Mutations in a minibinder against a bacterial antitoxin domain protein

The starting design is a 66-residue minibinder that lays three helices against its target, an antitoxin Xre/MbcA/ParS-like toxin-binding domain-containing protein from Gammaproteobacteria. All structures and outcomes here are computed, and none is measured.

Target sequence: MTELNDINNQPAPNPSPQERDALTQMVMALFDHWGLDEEVRFSLLGLPDATPEQLLQYRAGHPLQAGEPLSRASLLLSIHKNVRLLYPDNSDLAYTWMSKKNKAFDNRTPIDWAAEKGLGGLIYVREYLVDVVEARFRGAPFKRN

Starting design: MTAKEIVKKAAAAQLLLYASDPYGGPYSGRSKRQVKFDKAFYKRLLKKADDSDDDEEISSVKDLFI

Predicted complex (target, then binder):
């Protein structure tokens, strides 16, 4: 919200349509790797009223709008980046992490957790992965590469 | 868009989103330390894609992004 009460904030950058399109294509490719059906994709992106026609448009280059859907796409890509840090030499293992039941998520998959709990669920998954990565590498992985 | 253009534009989008929110989005709980390292990651990715003359190398960079 860009209301007057945010007087200390600079104008928020809004990625260009081409930049949003690229991010959208990347998250849709990620969803393909995760094997997600349309309903789950829209749940993760916070688009409960989206239609199959809209999914085809996002695959063809229609960009997600700035706001929560784009922020969720950004979070999903960040989640996968952290999973890749845990499995840097095995992309198949990295792509299956979100689909495995996990005790940290009440023995549910992280996908089901995030799809049910919305943006807060995505943030929880992301923060869990950050903690795991930092514990394994004690903060060192970002310095080396 | 080519694979190189996709990677460059997506990395640029991530950097812009981080610039407006040090926690990585309207509801992100990411620490300031993680935001700093995420920004460094995307800056490095953007430079690698920009410097590459090889579509095969660009595909490898794309794989790191997703």
């Amino acid at each position: 919200m860009t209301e007057l009460n945010d007087i200390n904030n600079q104008p928020a950058p809004n990625p260009s349509p081409q930049e949003r399109d690229a991010l959208t294509q990347m998250v849709m490719a990620l969803f393909d790797h995760w094997g997600l059906d349309e309903e789950v994709r829209f749940s993760l992106l916070g688009l409960p009223d989206a239609t199959p026609e809209q999914l085809l448009q996002y695959r063809a280059g229609h960009p997600l709008q700035a706001g929560e859907p784009l922020s969720r796409a950004s979070l999903l890509l960040s989640i996968h980046k952290n999973v890749r840090l845990l499995y840097p030499d095995n992309s198949d293992l990295a792509y299956t992490w979100m689909s495995k039941k996990n005790k940290a998520f009440d023995n549910r998959t992280p996908i089901d957790w995030a799809a049910e709990k919305g943006l807060g669920g995505l943030i929880y998954v992301r923060e869990y992965l950050v903690d795991v990565v930092e514990a394994r590498f004690r903060g060192a992985p970002f310095k080396r590469n | 868009m080519t694979a190189k253009e996709i990677v460059k534009k997506a990395a640029a989008a991530q950097l812009l989103l981080y610039a407006s929110d040090p926690y990585g989005g309207p509801y992100s709980g990411r620490s300031k330390r993680q935001v700093k390292f995420d920004k460094a990651f995307y800056k490095r990715l953007l430079k690698k894609a920009d410097d590459s003359d090889d579509d095969e190398e660009i595909s490898s960079v794309k794989d790191l992004f997703i």

Helix 1 runs along target Pro15, Glu19 and Leu23, helix 2 forms salt bridges with target Lys81 and Glu134, and helix 3 and the tail rest on target Met26. Residues not marked as the target's belong to the binder. Each variant is made from and compared with the incumbent, the best design so far.

What happens with alanine in place of Arg33, which pairs with target Glu134, and glutamate in place of Ile66, which touches target Met26 and Ala29? The predicted effect is negative. The salt bridge disappears and Glu66 only grazes target Arg84, so lost charge pairing and lost nonpolar packing may both contribute.

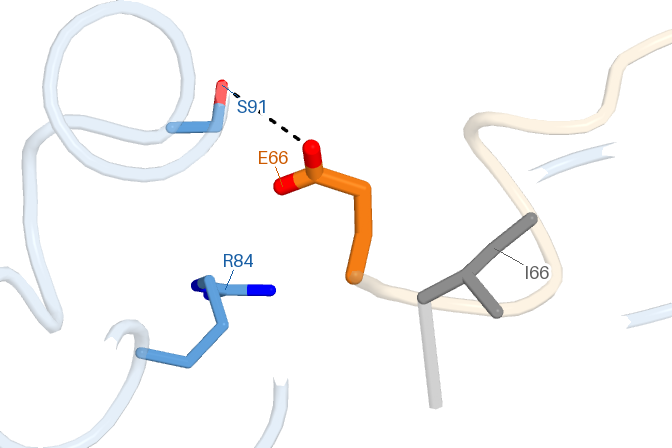
Glutamate (orange) in place of Ile66 (gray), with target Arg84 and Ser91 (blue). The close-ups each come from a single predicted structure, whose polar contacts are dashed; some don't hold up in repeat predictions, and the text doesn't count them.

How does the design fare with serine in place of Phe37, which has no steady contact, and phenylalanine in place of Lys62, which rests on target Met26? It ranks better and becomes the incumbent. Ser37 finds no partner, while Phe62 nestles among target Met26, Ala29, Leu30, His33, Leu77, His80 and Tyr95. A ring plausibly suits this largely nonpolar patch, though neither mutation is tested alone.

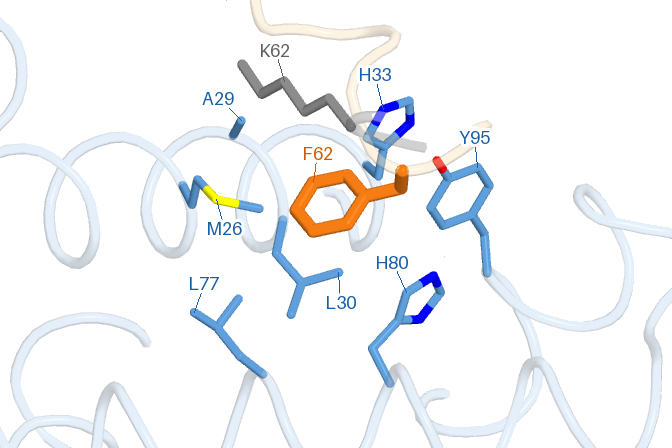
Phenylalanine in place of Lys62, with target Met26, Leu30, His33 and Tyr95.

Leu17 touches target Pro15, and Arg30 pairs with target Glu127. What follows from phenylalanine in place of Leu17 and glutamate in place of Arg30? Predicted affinity falls sharply. Phe17 reaches target Pro13, Leu23, Leu70 and Ser74, but Glu30 loses contact, perhaps repelled by the acidic surface.

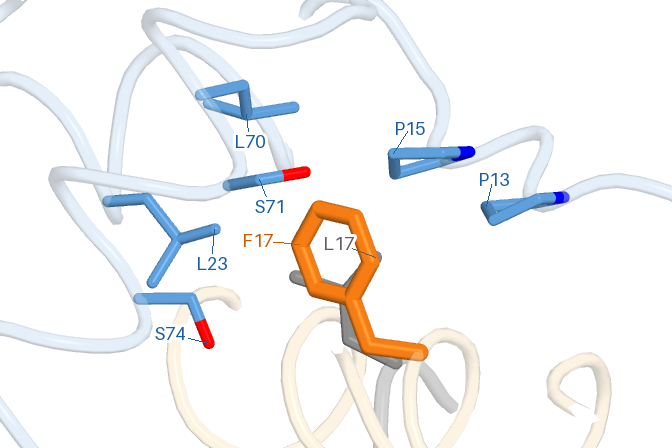
Phenylalanine in place of Leu17, with target Pro13, Leu23, Leu70 and Ser74.

What about methionine in place of Leu17, beside target Pro15, with leucine in place of Phe41, which leans on target Lys81? The modelled interface deteriorates badly. The binder sits differently, with Met17 against target Ser74, Leu77 and Lys81 and Leu41 out of contact. Either original residue may help set the orientation.

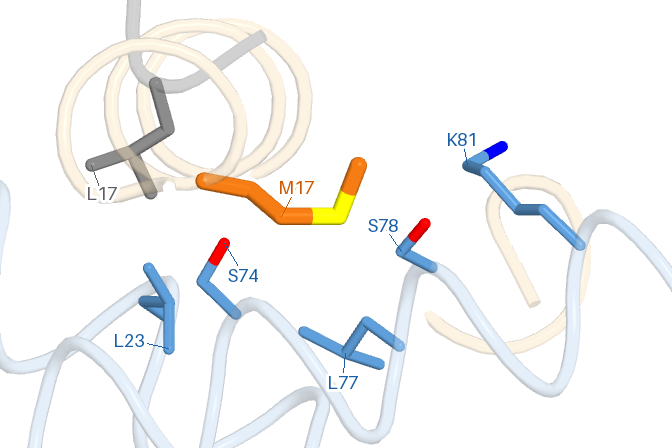
Methionine in place of Leu17, with target Ser74, Leu77 and Lys81.

What comes of leucine in place of Gly24 and phenylalanine in place of Leu64, two residues without steady target contacts? The modelled interface improves, and both mutations carry forward. Leu24 lies against target Ser74 and Leu75 and makes a backbone hydrogen bond to target Arg126, while Phe64 stays unengaged. Nearby Tyr18, Asp21 and Tyr23 also gain contacts, suggesting a better-seated loop.

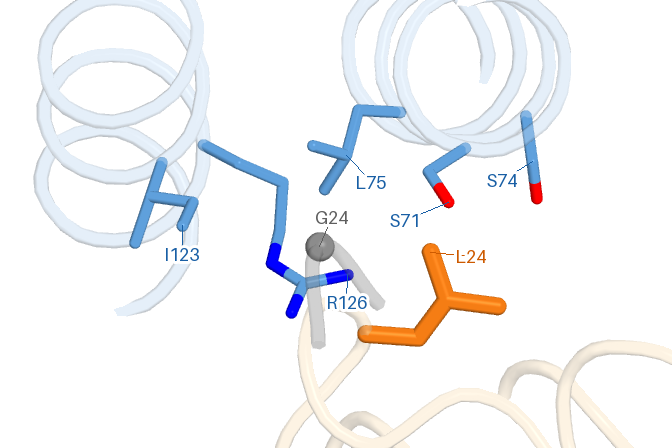
Leucine in place of Gly24, with target Ser74, Leu75 and Arg126.

Arg30 now pairs with target Asp131, and Phe62 covers the patch around target Met26. What is the effect of aspartate in place of Arg30 and histidine in place of Phe62? The pair is predicted to weaken binding. Asp30 loses the salt bridge, and His62 holds only target His33, possibly being too polar for the rest of the patch.

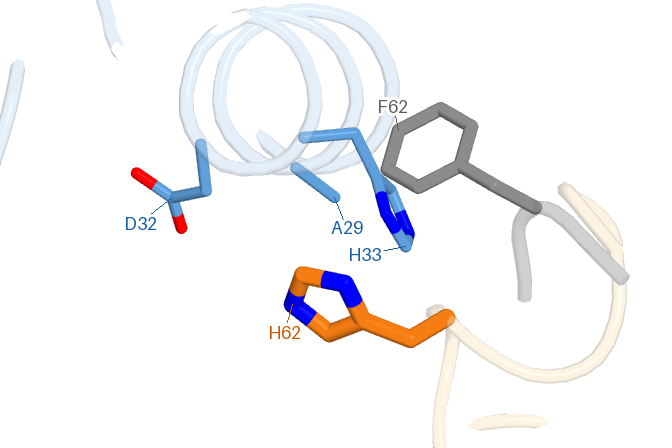
Histidine in place of Phe62, with target Ala29, Asp32 and His33.

Gln14 touches target Leu23 and hydrogen-bonds to target Ser74. What does histidine in place of Gln14 do, alongside valine in place of Arg30, the partner of target Asp131? Predicted affinity falls. His14 meets target Ser74 and Leu77 but loses the hydrogen bonds and target Leu23, and Val30 cannot form a salt bridge. Either change could be responsible.

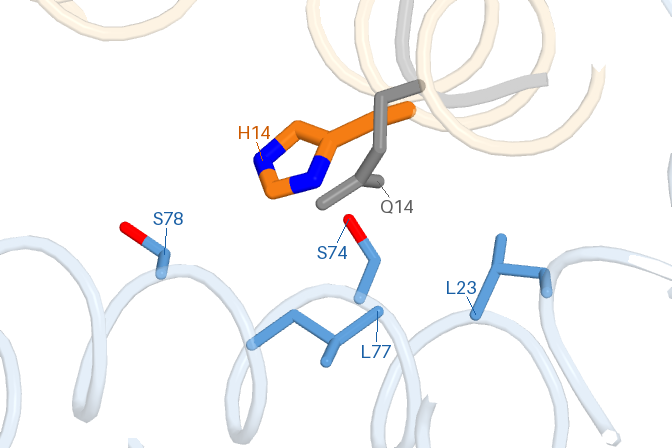
Histidine in place of Gln14, with target Leu23, Ser74 and Leu77.

Ala13 sits against target Pro15, Glu19 and Leu23, and Leu16 touches the same proline. How do aspartate in place of Ala13 and methionine in place of Leu16 fare? They rank far worse. The binder cannot be placed reliably, so contacts offer no explanation, though an acid crowded against target Glu19 is a plausible cause.

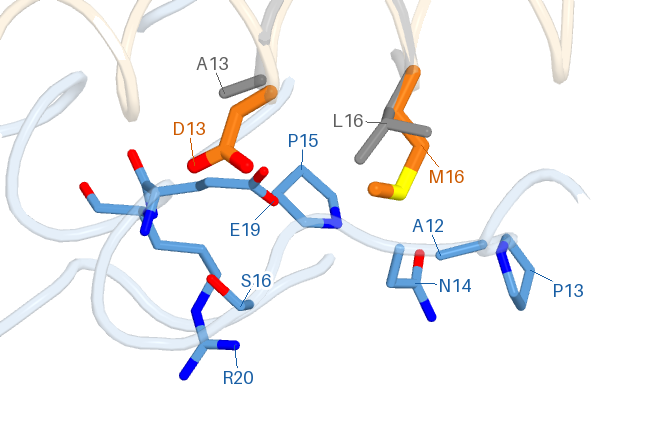
Aspartate in place of Ala13 and methionine in place of Leu16, overlaid on the incumbent's pose near target Pro15 and Glu19.

What results from valine in place of Ala10, which touches target Ala22, Leu23 and Met26, and isoleucine in place of Leu17, which touches target Pro15 and Leu70? The modelled interface deteriorates. Both keep their partners and Ile17 adds target Ser74, but Ala13, Tyr18 and Leu24 lose contacts. Branching near the backbone may nudge the helix out of position.

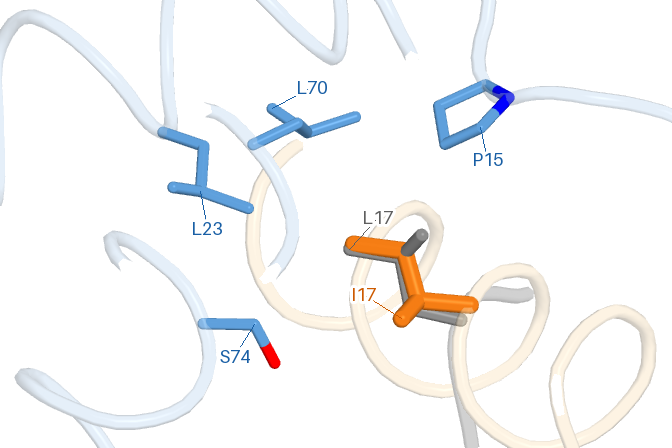
Isoleucine in place of Leu17, with target Pro15, Leu70 and Ser74.

Phe41 rests on target Lys81, and Ile66 now lies by target Arg84 and Pro88. What happens with alanine in place of Phe41 and valine in place of Ile66? This variant ranks worse. The smaller side chains keep the same partners while contacts shift along helix 3, leaving the cause unclear.

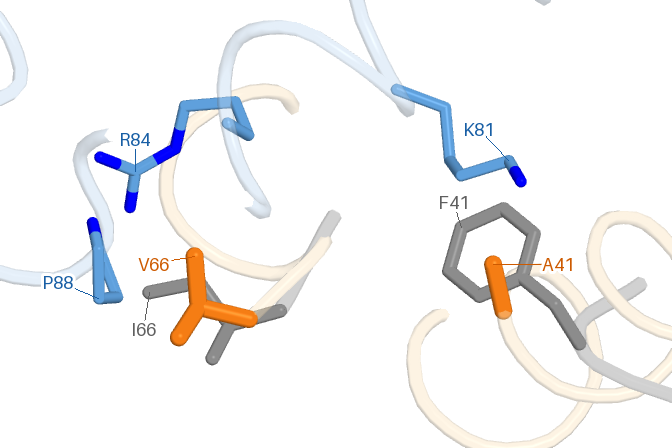
Valine in place of Ile66 and alanine in place of Phe41, with target Lys81, Arg84 and Pro88.

What of threonine in place of Tyr27, which lies on target Ile123, and histidine in place of Tyr42, which grazes target Leu77 and Ser78? The predicted effect is strongly negative. Neither new residue holds a contact, and Asp38 loses its hydrogen bond to target Ser78. The larger rings may brace the loop and helix 2.

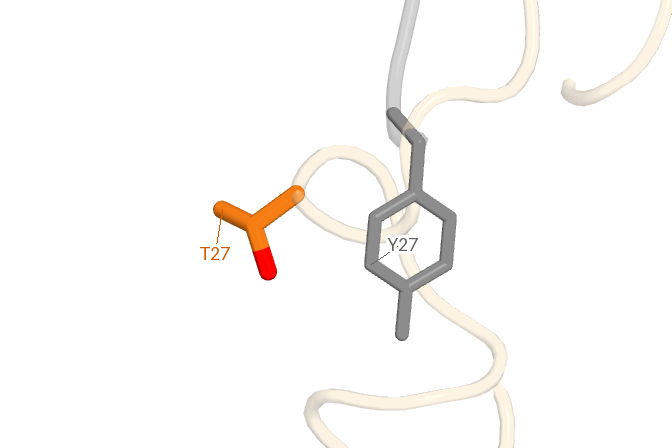
Threonine in place of Tyr27, with no target residue near enough to draw.

How does the interface respond to lysine in place of Leu16, which touches target Pro15, and glutamate in place of Phe64, which has no steady partner? Predicted affinity rises sharply, making this variant the incumbent. Lys16 stretches along target Pro13 and Pro15 and forms a salt bridge with target Glu19. Glu64 makes a backbone hydrogen bond to target Arg84, and Ile66 returns to target Met26. Both the charge pair and the reseated tail may contribute.

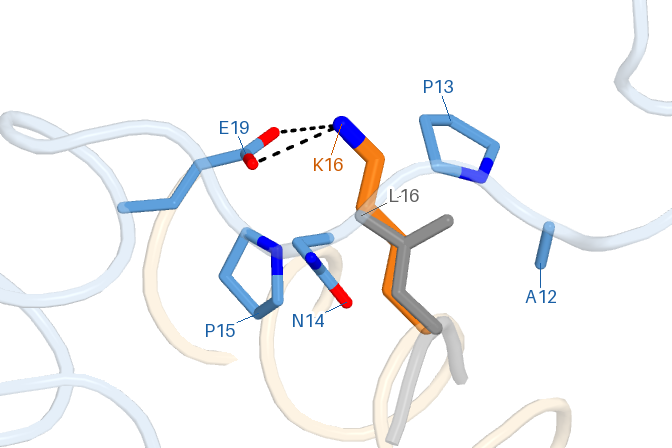
Lysine in place of Leu16, with target Pro13, Pro15 and Glu19.

Arg33 pairs with target Glu134 beside target Arg138, and Phe65 covers target Met26 and Leu77. What follows from glutamate in place of Arg33 and isoleucine in place of Phe65? They are predicted to weaken binding greatly. Glu33 has no partner and Ile65 merely brushes target Arg84, suggesting both charge repulsion and lost hydrophobic packing.

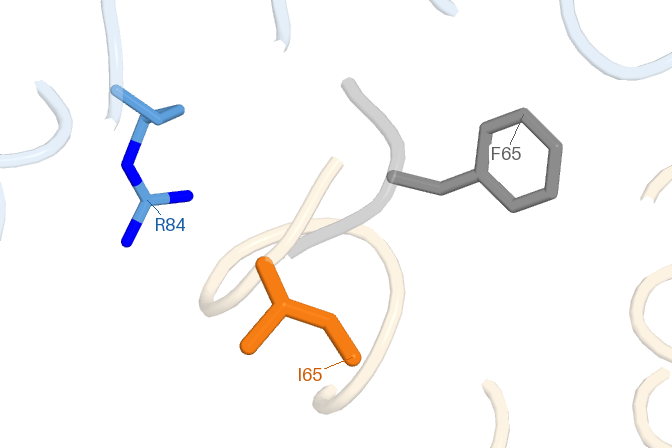
Isoleucine in place of Phe65, with target Arg84.

What about lysine in place of Arg30, which engages target Asp131 and Glu134, and phenylalanine in place of Tyr42, which skims target Leu77, Ser78 and Lys81? The predicted effect is negative. Lys30 keeps the salt bridge and Phe42 still grazes target Leu77, so the contacts do not explain the decline.

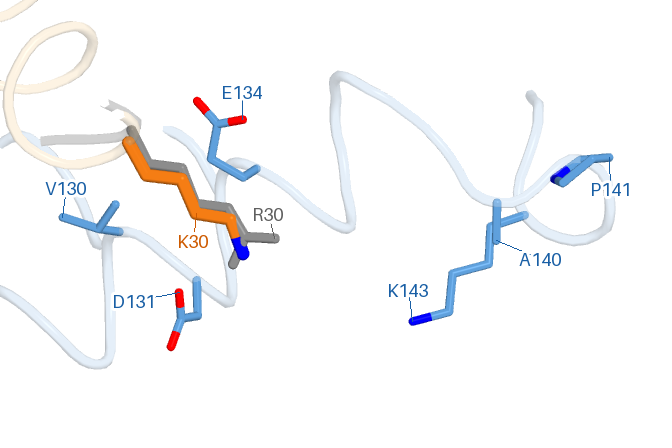
Lysine in place of Arg30, with target Val130, Asp131 and Glu134.

Asp21 hydrogen-bonds to target Ser71, and Tyr27 lies across target Ile123 and Glu127. What comes of tyrosine in place of Asp21 and alanine in place of Tyr27? Predicted affinity falls. Each new residue makes only a glancing contact, which probably loosens the loop.

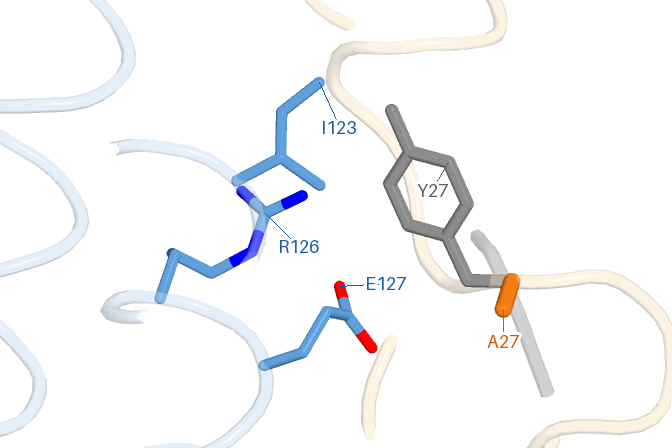
Alanine in place of Tyr27, with target Ile123, Arg126 and Glu127.

Ala13 faces target Pro15, Glu19 and Leu23, while Ile66 sits among target Met26, Ala29, Leu30 and His33. How do serine in place of Ala13 and phenylalanine in place of Ile66 fare? The modelled interface deteriorates severely. Ser13 keeps its neighbors, but Phe66 packs against target Met26 alone and loses the backbone hydrogen bond to target Tyr95. The ring may fit poorly, or the serine hydroxyl may be costly to bury.

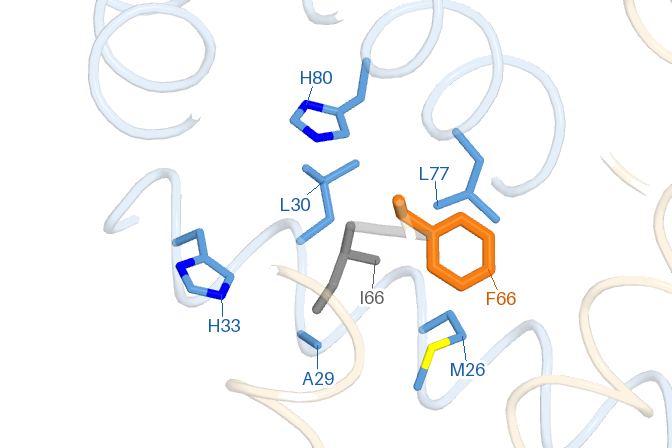
Phenylalanine in place of Ile66, with target Met26, Ala29, Leu30 and His33.

Arg30 pairs with target Asp131, and Asp38 with target Lys81 and Arg126. What happens with tryptophan in place of Arg30 and asparagine in place of Asp38? The variant ranks worse. Trp30 meets target Leu75 and Arg126, and Asn38 touches target Lys81, but this packing apparently cannot replace the salt bridges.

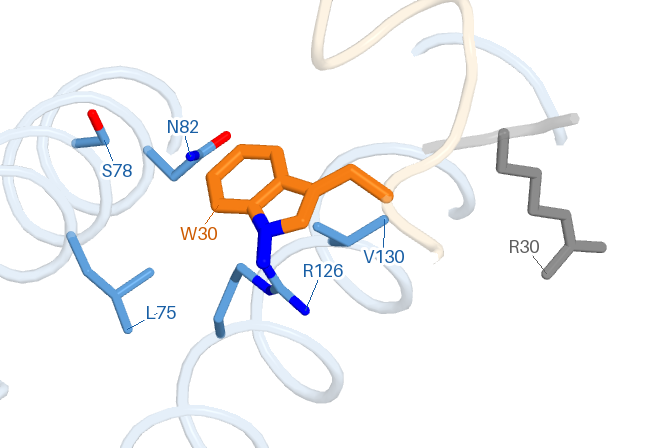
Tryptophan in place of Arg30, with target Leu75 and Arg126.

What results from asparagine in place of Gln14, which engages target Leu23 and Ser74, and lysine in place of Gln34, which hydrogen-bonds to target Asn82? These mutations are predicted to weaken binding. Lys34 trades its hydrogen bond for salt bridges with target Glu127 and Asp131. The shorter Asn14 still bonds to target Ser74 but loses its packing, which may outweigh the new charge pairs.

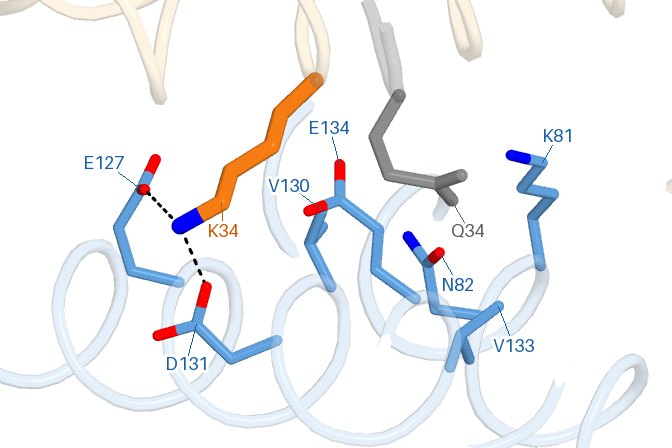
Lysine in place of Gln34, with target Asn82, Glu127 and Asp131.

What is the effect of methionine in place of Gln14, against target Leu23 and Ser74, with leucine in place of Ala19, which grazes target Ala12? Predicted affinity is about unchanged, and the incumbent stays. Leu19 has no steady contact, and Met14 rests on target Leu23, Ser74 and Leu77, suggesting that packing can stand in for hydrogen bonds here.

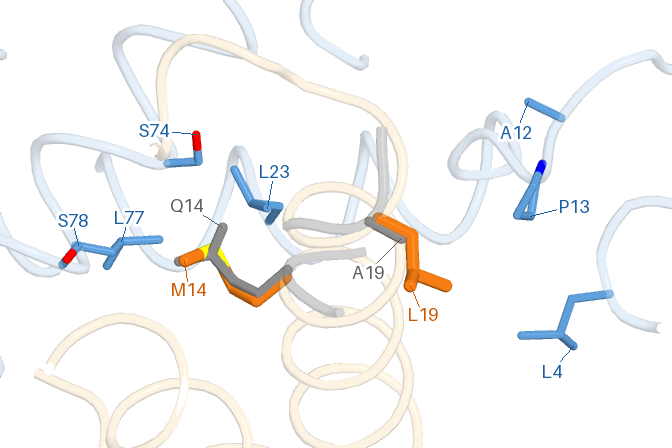
Methionine in place of Gln14 and leucine in place of Ala19, with target Ala12, Leu23, Ser74 and Leu77.

The best design overall carries Lys16, Leu24, Ser37, Phe62 and Glu64. It ranks far better than the start, and its interface is predicted with confidence.

Final design: MTAKEIVKKAAAAQLKLYASDPYLGPYSGRSKRQVKSDKAFYKRLLKKADDSDDDEEISSVFDEFI

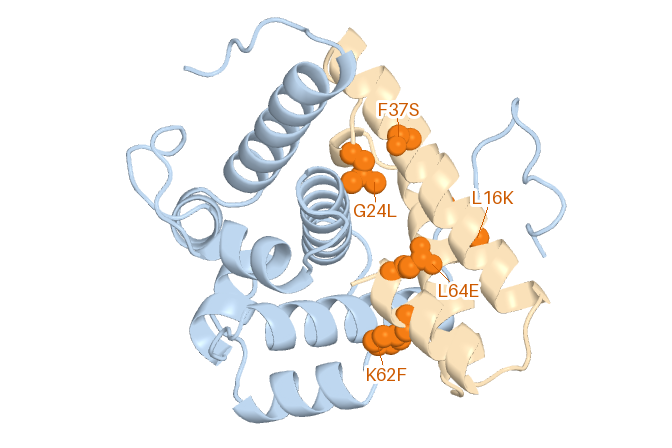
The final complex, with the target pale blue, the binder pale orange and side chains that differ from the start as orange spheres.

Because the mutations come in pairs, preferences at single positions remain inferences. On helix 1, the predictions favor small alanines at 10 and 13, a side chain at 14 that reaches target Leu23, lysine at 16 facing target Glu19, and leucine at 17. In the loop, they favor leucine at 24 against target Leu75 and tyrosine at 27 against target Ile123.

On helix 2, they favor complementary charges, with arginines at 30 and 33 for target Asp131 and Glu134 and aspartate at 38 for target Lys81 and Arg126, along with aromatic Phe41 and Tyr42. The patch around target Met26 is best served by nonpolar Phe62, Phe65 and Ile66, with glutamate at neighboring position 64. The predictions argue against acids at 13, 30, 33 or 66, smaller side chains at 27 or 41, and even modest changes of shape at 17 or 66.